The target is translation initiation factor IF-3 from a bacterium of the FCB group: MSKKEHNRVNGEIQSPRVRLLDENGEHVGILSIQEALDMAAKAGLDLVEISPGADPPVVSIVDYGKFRYRQKRKERKARKSQNVGGLKEIKFRPNTEEHDYSFKMKHAMEFLESRYKVKATVVFRGRQLAYKEQGYQLLDKLADDLSEFGQIERKPVMEGRQMTMIIAPLKEKN

The starting design is a 72-residue minibinder: GGGEEEEEELEELEARERNLQAFKRYLRRQFYKQMREARRAGDDDAYDNLLREKDGAMDFFDDMIEEVRERQ

Predicted starting complex, target first:
Amino acid sequence: MSKKEHNRVNGEIQSPRVRLLDENGEHVGILSIQEALDMAAKAGLDLVEISPGADPPVVSIVDYGKFRYRQKRKERKARKSQNVGGLKEIKFRPNTEEHDYSFKMKHAMEFLESRYKVKATVVFRGRQLAYKEQGYQLLDKLADDLSEFGQIERKPVMEGRQMTMIIAPLKEKN
Amino acid sequence: GGGEEEEEELEELEARERNLQAFKRYLRRQFYKQMREARRAGDDDAYDNLLREKDGAMDFFDDMIEEVRERQ
Repeated sequence: MSKKEHNRVNGEIQSPRVRLLDENGEHVGILSIQEALDMAAKAGLDLVEISPGADPPVVSIVDYGKFRYRQKRKERKARKSQNVGGLKEIKFRPNTEEHDYSFKMKHAMEFLESRYKVKATVVFRGRQLAYKEQGYQLLDKLADDLSEFGQIERKPVMEGRQMTMIIAPLKEKN
Repeated sequence: GGGEEEEEELEELEARERNLQAFKRYLRRQFYKQMREARRAGDDDAYDNLLREKDGAMDFFDDMIEEVRERQ
């Protein structure tokens, strides 16, 4: 199904209604596809479908040629760039307290900034196995908190008495 | 246009960056919400598709943010 090969652009967009981000980054709201196409044409730019799975799909007014050029440049850099760090593990309990969570989250952030992958592990002991959902919630929160620094490489998986997720650093940072 | 025009242009670019960052965060949270729902439903394919779509969308917004920063 979804490849990251190219985004639908202009007439390729099939949804009759879309959520529009204009050329200035402003969230305009939900519009008909015709209104969005008209706005892109008036700006002398393209309408690109960013999130086809959203409801409604999210589109943005951008210069598609520049977007594709940046994509190609990033692909060349990725091919030249190799692994830069190893794997750092951070362990949690399903009931980890907020200040301990924050301390560990900041460490994970620093690891990602240094180009290490982060293995986040929730360890269940005794009857804590009944609280799998708390482990998922913790790891979801962690992935969200770290989203500016990394992305999920391996989704949360429960194996035995441990729940593990791997977050990899973003390929190109601001 | 001397320093006042440059300052106004910088403020506009900074506002664009803030708008892009805010919408990126909004969309990211919507993706994580849907991913949690897919996991709870046991729908691994939906989860995996949402994750890939999220990564593509975040990458797009990162590119737009970088472009705005380069103009500053």

The binder lays two helices across a site that combines the target's strands around Leu21, Ile50 and Val62, a helical stretch from Lys66 to Lys74, another from Glu133 to Asp144, and nearby loops. All structures and binding effects described here are computed, and none is measured. Each step alters the parent sequence, meaning the best design so far, and is judged against it.

The first step is Phe23→Tyr, in the binder's first helix, where the ring lies against the target's Arg19, Leu21, His27 and Val58. The swap is predicted to weaken binding and is dropped. No reliable pose emerges, but the added hydroxyl may lack room or a partner in this partly hydrophobic patch.

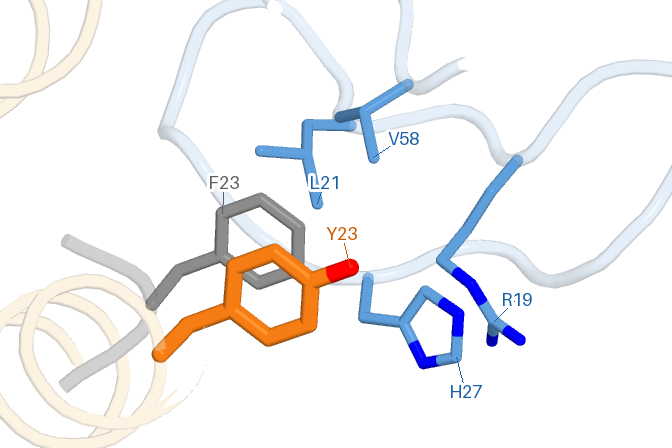
Phe23→Tyr beside the target's Arg19, Leu21, His27 and Val58, with the old side chain gray, the new one orange and target residues blue. The close-ups each come from a single predicted structure, whose polar contacts are dashed; the text goes by what most predictions agree on, which may be fewer bonds.

Arg69→Phe changes a second-helix residue that has no lasting contact with the target. Predicted affinity decreases, so Arg69 stays. The variant cannot be placed with confidence, and the contacts do not explain the loss.

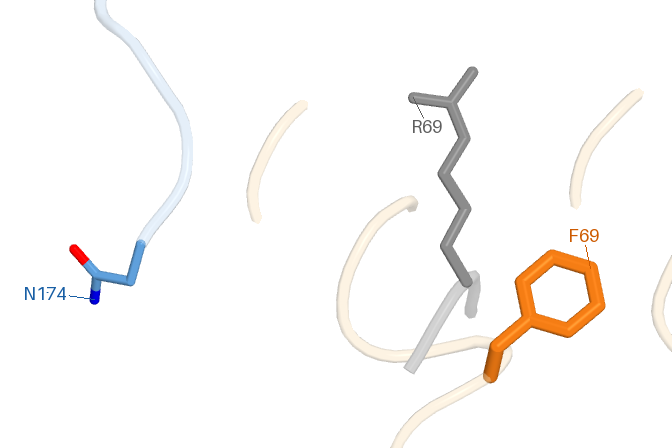
Arg69→Phe near the target's Asn174.

Tyr32→Phe removes the hydroxyl from a first-helix ring resting on the target's Ala143 and Asp144. The predicted effect is neutral, and the parent sequence stands. Phenylalanine touches the same residues, suggesting that the ring does the work in this design.

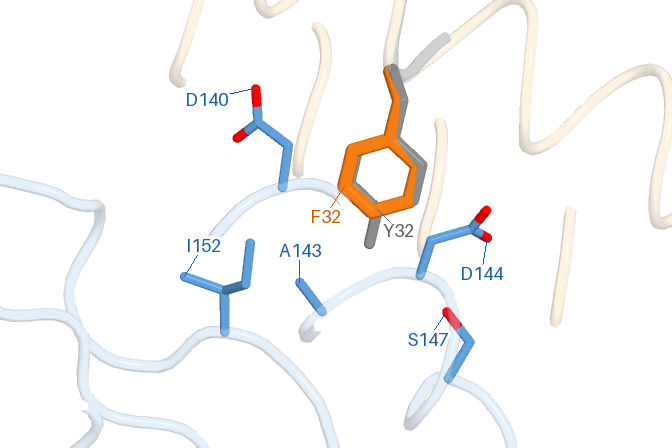
Tyr32→Phe with the target's Asp140, Ala143, Asp144, Ser147 and Ile152.

Phe60→Pro replaces a second-helix side chain nestled among the target's Ile50, Ser60, Val62 and Phe67. The result is a large predicted loss, and the swap is discarded. The pose becomes uncertain. Proline probably both vacates the patch and disrupts the helix, since it cannot donate a backbone hydrogen bond.

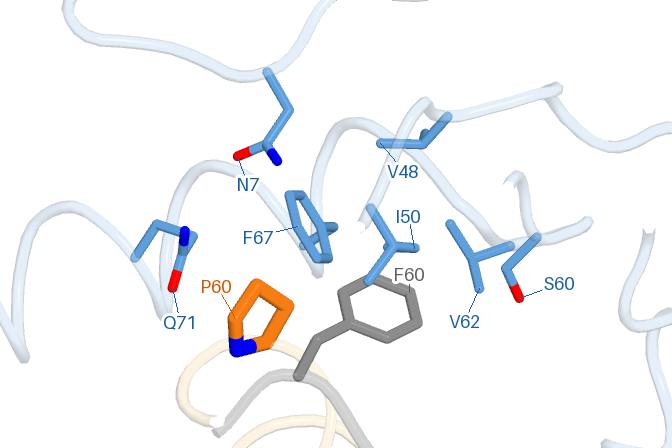
Phe60→Pro among target residues including Ile50, Ser60, Val62 and Phe67.

Arg36→Phe alters a first-helix residue that leans on the target's Asp140. Predicted affinity holds roughly level, and the swap is not kept. The ring also rests on Asp140. Elsewhere, the binder's Arg28, Arg40 and Asp44 lose salt bridges, while its Arg25 reaches the target's Glu148 and its Arg28 and Tyr32 gain hydrogen bonds to the target backbone. These changes may cancel out.

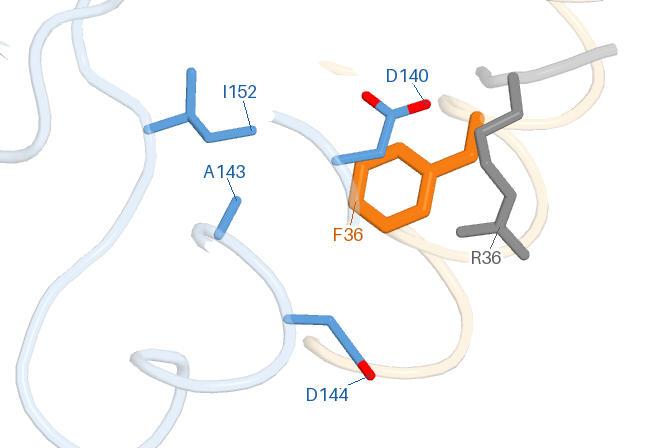
Arg36→Phe with the target's Asp140, Ala143, Asp144 and Ile152.

The next step is Arg39→Tyr + Glu53→Gln + Ala57→Val. Arg39, in the first helix, lies on the target's Tyr136 and pairs with its Asp140. In the second helix, Glu53 hydrogen-bonds to the target's Ser51 and Gly53 backbone, and Ala57 grazes its Ile50. The combination is expected to hurt and is set aside. No dependable pose results. Losing the salt bridge could contribute, but no swap can be singled out.

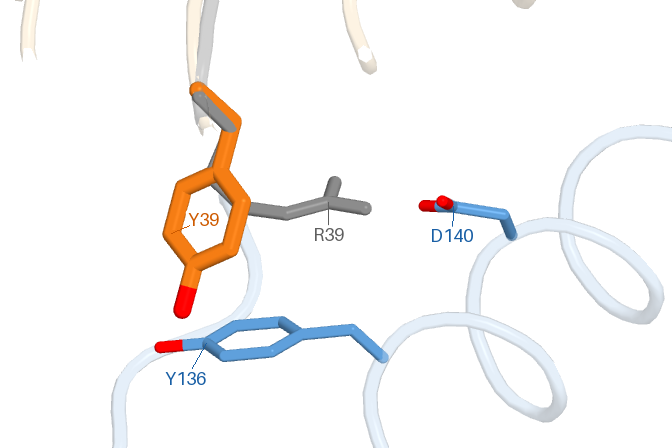
Arg39→Tyr by the target's Tyr136 and Asp140, with the variant laid onto the parent's pose.

Glu66→Thr shortens a second-helix side chain with no regular partner on the target. Predicted binding is essentially unchanged, and Glu66 remains. Threonine finds no partner either, which fits a position of little importance in this design.

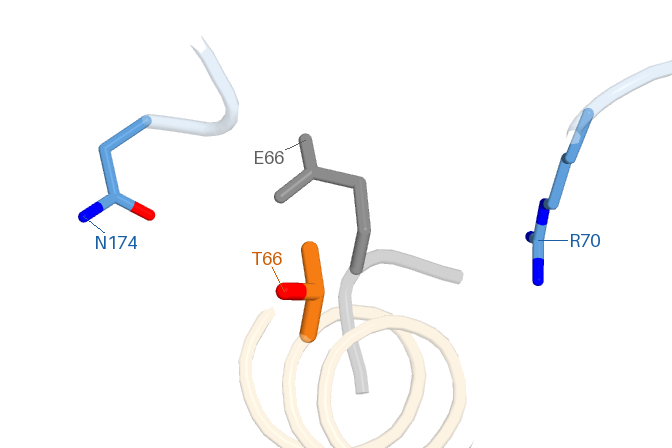
Glu66→Thr near the target's Arg70 and Asn174.

In Arg39→Gly + Arg52→Lys + Asp62→Met, only Arg39 has steady contacts to begin with, those to the target's Tyr136 and Asp140. The predicted effect is negative, and the parent is retained. The pose is again unreliable. Glycine removes those contacts and tends to loosen helices, making it a plausible but unproven cause.

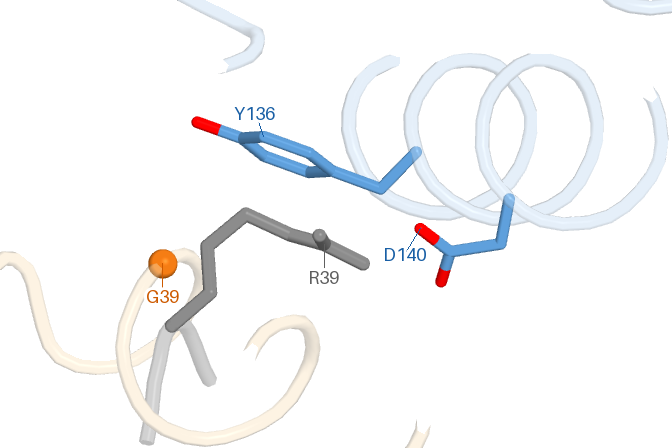
Arg39→Gly beside the target's Tyr136 and Asp140.

Asp63→Ile changes a second-helix residue that touches the target's Arg70 and forms a salt bridge with its Lys74. The swap is predicted to strengthen binding greatly, and the variant becomes the parent sequence. Isoleucine fits against the target's Phe67, Arg70, Gln71 and Lys74, while the binder's Glu70 gains a salt bridge to the target's Arg73. Arginine and lysine have hydrocarbon stems beneath their charged tips, and covering these along with an aromatic ring is probably worth more than the exposed ion pair it replaces.

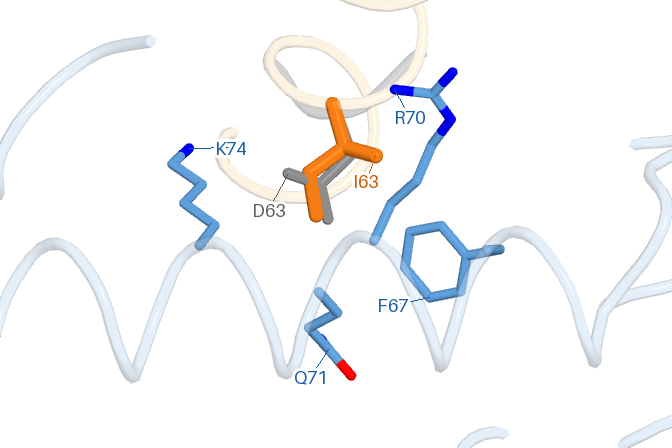
Asp63→Ile with the target's Phe67, Arg70, Gln71 and Lys74.

Phe23→Val + Arg28→Phe + Met64→Tyr involves both helices. Phe23 occupies the patch around the target's Leu21, Arg28 bonds to the target's Asp144 and Ser147, and Met64 rests on its Val62. Predicted affinity decreases sharply, and none of the swaps survives. Without a trustworthy pose, underfilling at position 23, lost polar bonds at 28 and crowding at 64 all remain possible causes.

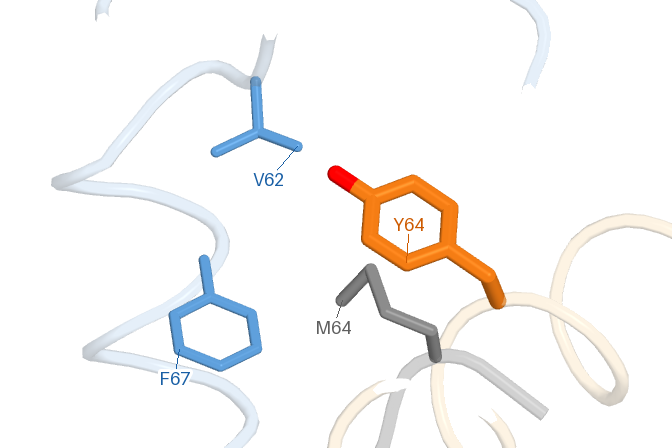
Met64→Tyr beside the target's Val62 and Phe67.

Next comes Asn19→Thr + Ile63→Tyr + Arg71→Gln. Asn19 touches the target's Gly25, Ile63 sits between the target's Phe67 and Lys74, and Arg71 has no steady partner. The set brings a predicted loss and is dropped. Thr19 and Gln71 make no lasting contact. Tyr63 keeps the target's Phe67 and Arg70 but trades Gln71 and Lys74 for Val62 and Lys66, and nearby salt bridges rearrange. The ring may be too bulky for isoleucine's niche, though the lost contact at position 19 could also matter.

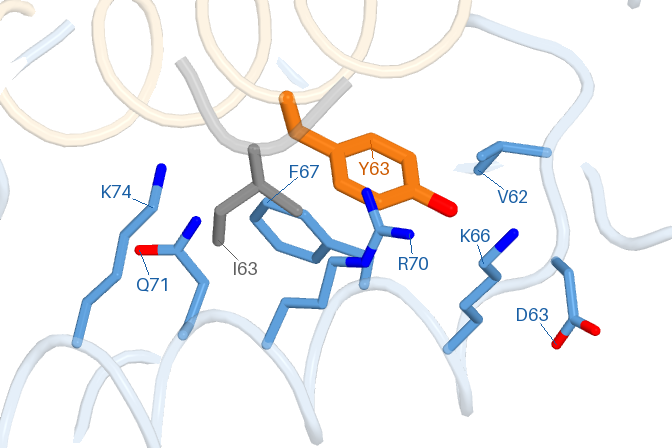
Ile63→Tyr among target residues including Val62, Lys66, Phe67, Arg70, Gln71 and Lys74.

Arg39→Leu + Arg40→Pro + Glu53→Asp alters a cluster of charges and a loop contact. Both arginines pair with the target's Glu133, Arg39 also engages its Tyr136 and Asp140, and Glu53 holds its Ser51–Gly53 segment. The step is predicted to weaken binding, so the parent stands. Leu39 and Pro40 lose hold of the target, Asp53 touches only its Pro52, and the binder's Arg28 and Tyr32 lose contact with the target's Asp144. Removing charges while putting proline in a helix may unseat this whole edge.

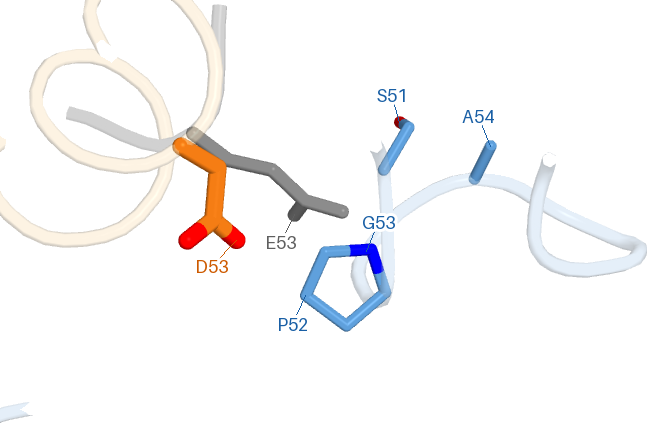
Glu53→Asp with the target's Ser51, Pro52, Gly53 and Ala54.

Arg16→Lys keeps the positive charge at a first-helix position lying against the target's Asn24. The predicted effect is positive, and the swap joins the parent sequence. Lysine still touches Asn24 and adds a hydrogen bond to the backbone of the target's Glu23, while the binder's Asn19 reaches the target's Glu26. The compact amino group may suit this loop better than arginine's broad tip.

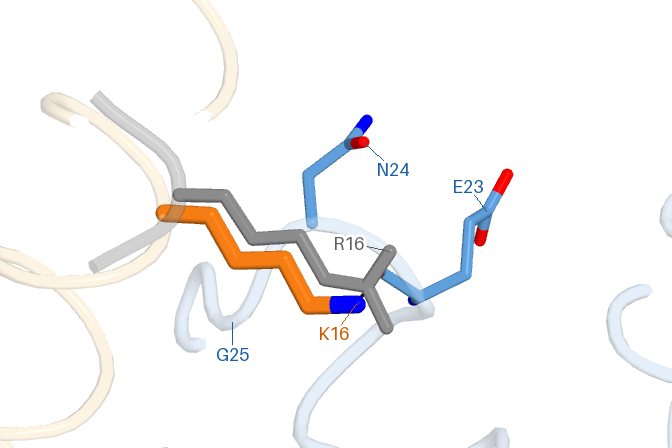
Arg16→Lys by the target's Glu23, Asn24 and Gly25.

Phe60→Arg + Ile63→Val + Glu70→Leu reworks the second helix. Phe60 and Ile63 fill neighboring patches around the target's Phe67, and Glu70 pairs with the target's Arg70 and Arg73. Predicted affinity stays about the same, and the swaps are not adopted. Arg60 lies against the target's Asn7, Ile50 and Phe67 and hydrogen-bonds to the Ile50 backbone. Val63 keeps isoleucine's contacts except Lys74, and Leu70 rests on the target's Arg70. Arginine's long stem may partly stand in for the ring, although opposing effects could be hidden in the combination.

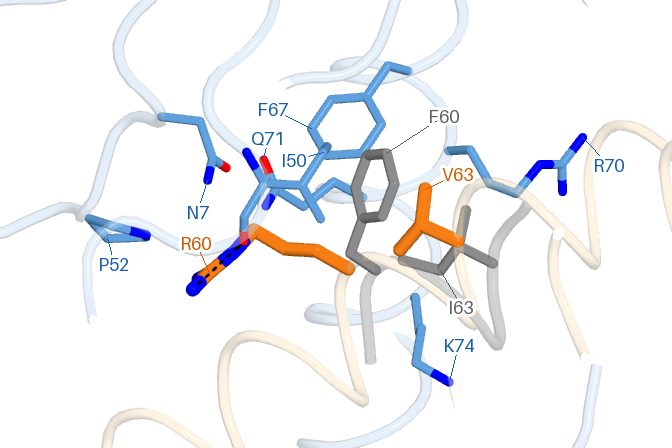
Phe60→Arg and Ile63→Val among target residues including Asn7, Ile50, Phe67, Arg70 and Gln71.

In Phe31→Leu + Glu53→Asp + Asp59→Leu, first-helix Phe31 only brushes the target's Ser51, Glu53 bonds to the target's Ser51 and Gly53, and second-helix Asp59 pairs with its Lys74. Predicted affinity increases, and all three swaps are kept. Leu31 meets the target's Ala54, and Leu59 lies along its Lys74. Asp53 preserves glutamate's hydrogen bonds here, so their earlier loss probably depended on the accompanying swaps. The binder's Leu27, Gln34 and Leu50 also gain contacts at the target's Ser51 and Gly53. A closer fit to this loop may explain the gain, as may hydrophobic cover for Lys74, but the contributions cannot be separated.

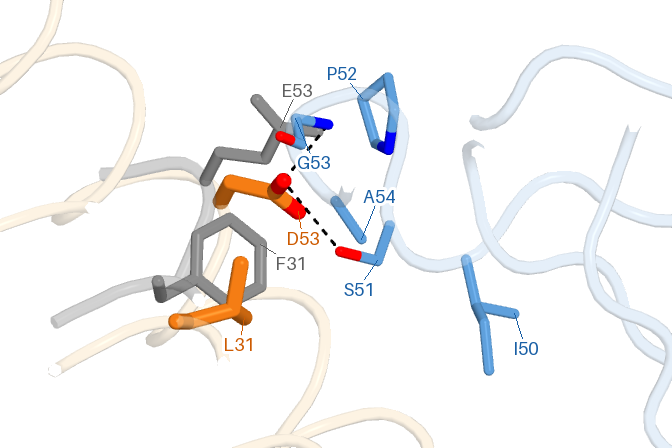
Glu53→Asp and Phe31→Leu along the target's Ile50 to Ala54.

The best design carries Arg16→Lys + Phe31→Leu + Glu53→Asp + Asp59→Leu + Asp63→Ile. Its interface is modelled with confidence, and it shows a large predicted gain over the start.

Its sequence is: GGGEEEEEELEELEAKERNLQAFKRYLRRQLYKQMREARRAGDDDAYDNLLRDKDGAMLFFDIMIEEVRERQ

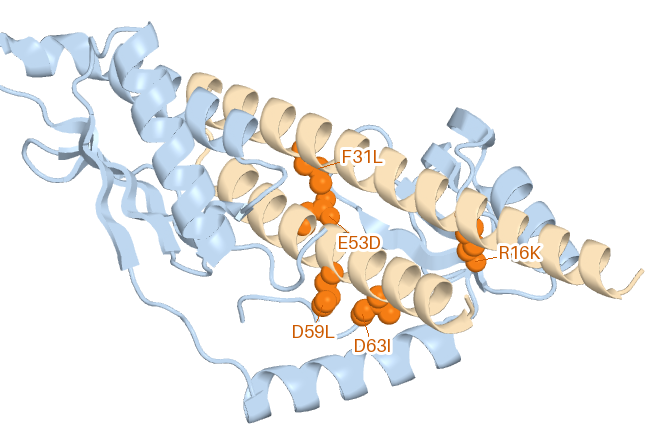
The final complex, with the target pale blue, the binder pale orange and side chains that differ from the start as orange spheres.

For this target, the predictions favor a hydrophobic center with well-placed polar groups around it. The clearest preference is for a branched aliphatic side chain, best represented by isoleucine, at binder position 63 against the target's Phe67–Lys74 stretch, with Leu59 compatible alongside. Phe23 suits the patch at the target's Leu21 and Val58. Phe60 covers the target's Ile50 and Val62, although arginine is tolerated there in one combination, and either phenylalanine or tyrosine serves at position 32.

Around the rim, the predictions favor Lys16 at the target's Glu23–Asn24 loop and, as part of a set, Leu31 and Asp53 at its Ser51–Ala54 segment. Arg39 facing the target's Asp140 looks worth keeping, since every variant without it shows a predicted loss, though always with other swaps present. The changes to avoid are proline within the helices, tyrosine at 23, phenylalanine at 69 and, less certainly, a bulky ring at 63. A basic target residue does not always call for an acidic partner: near the target's Arg70 and Lys74, hydrophobic packing is predicted to bind better.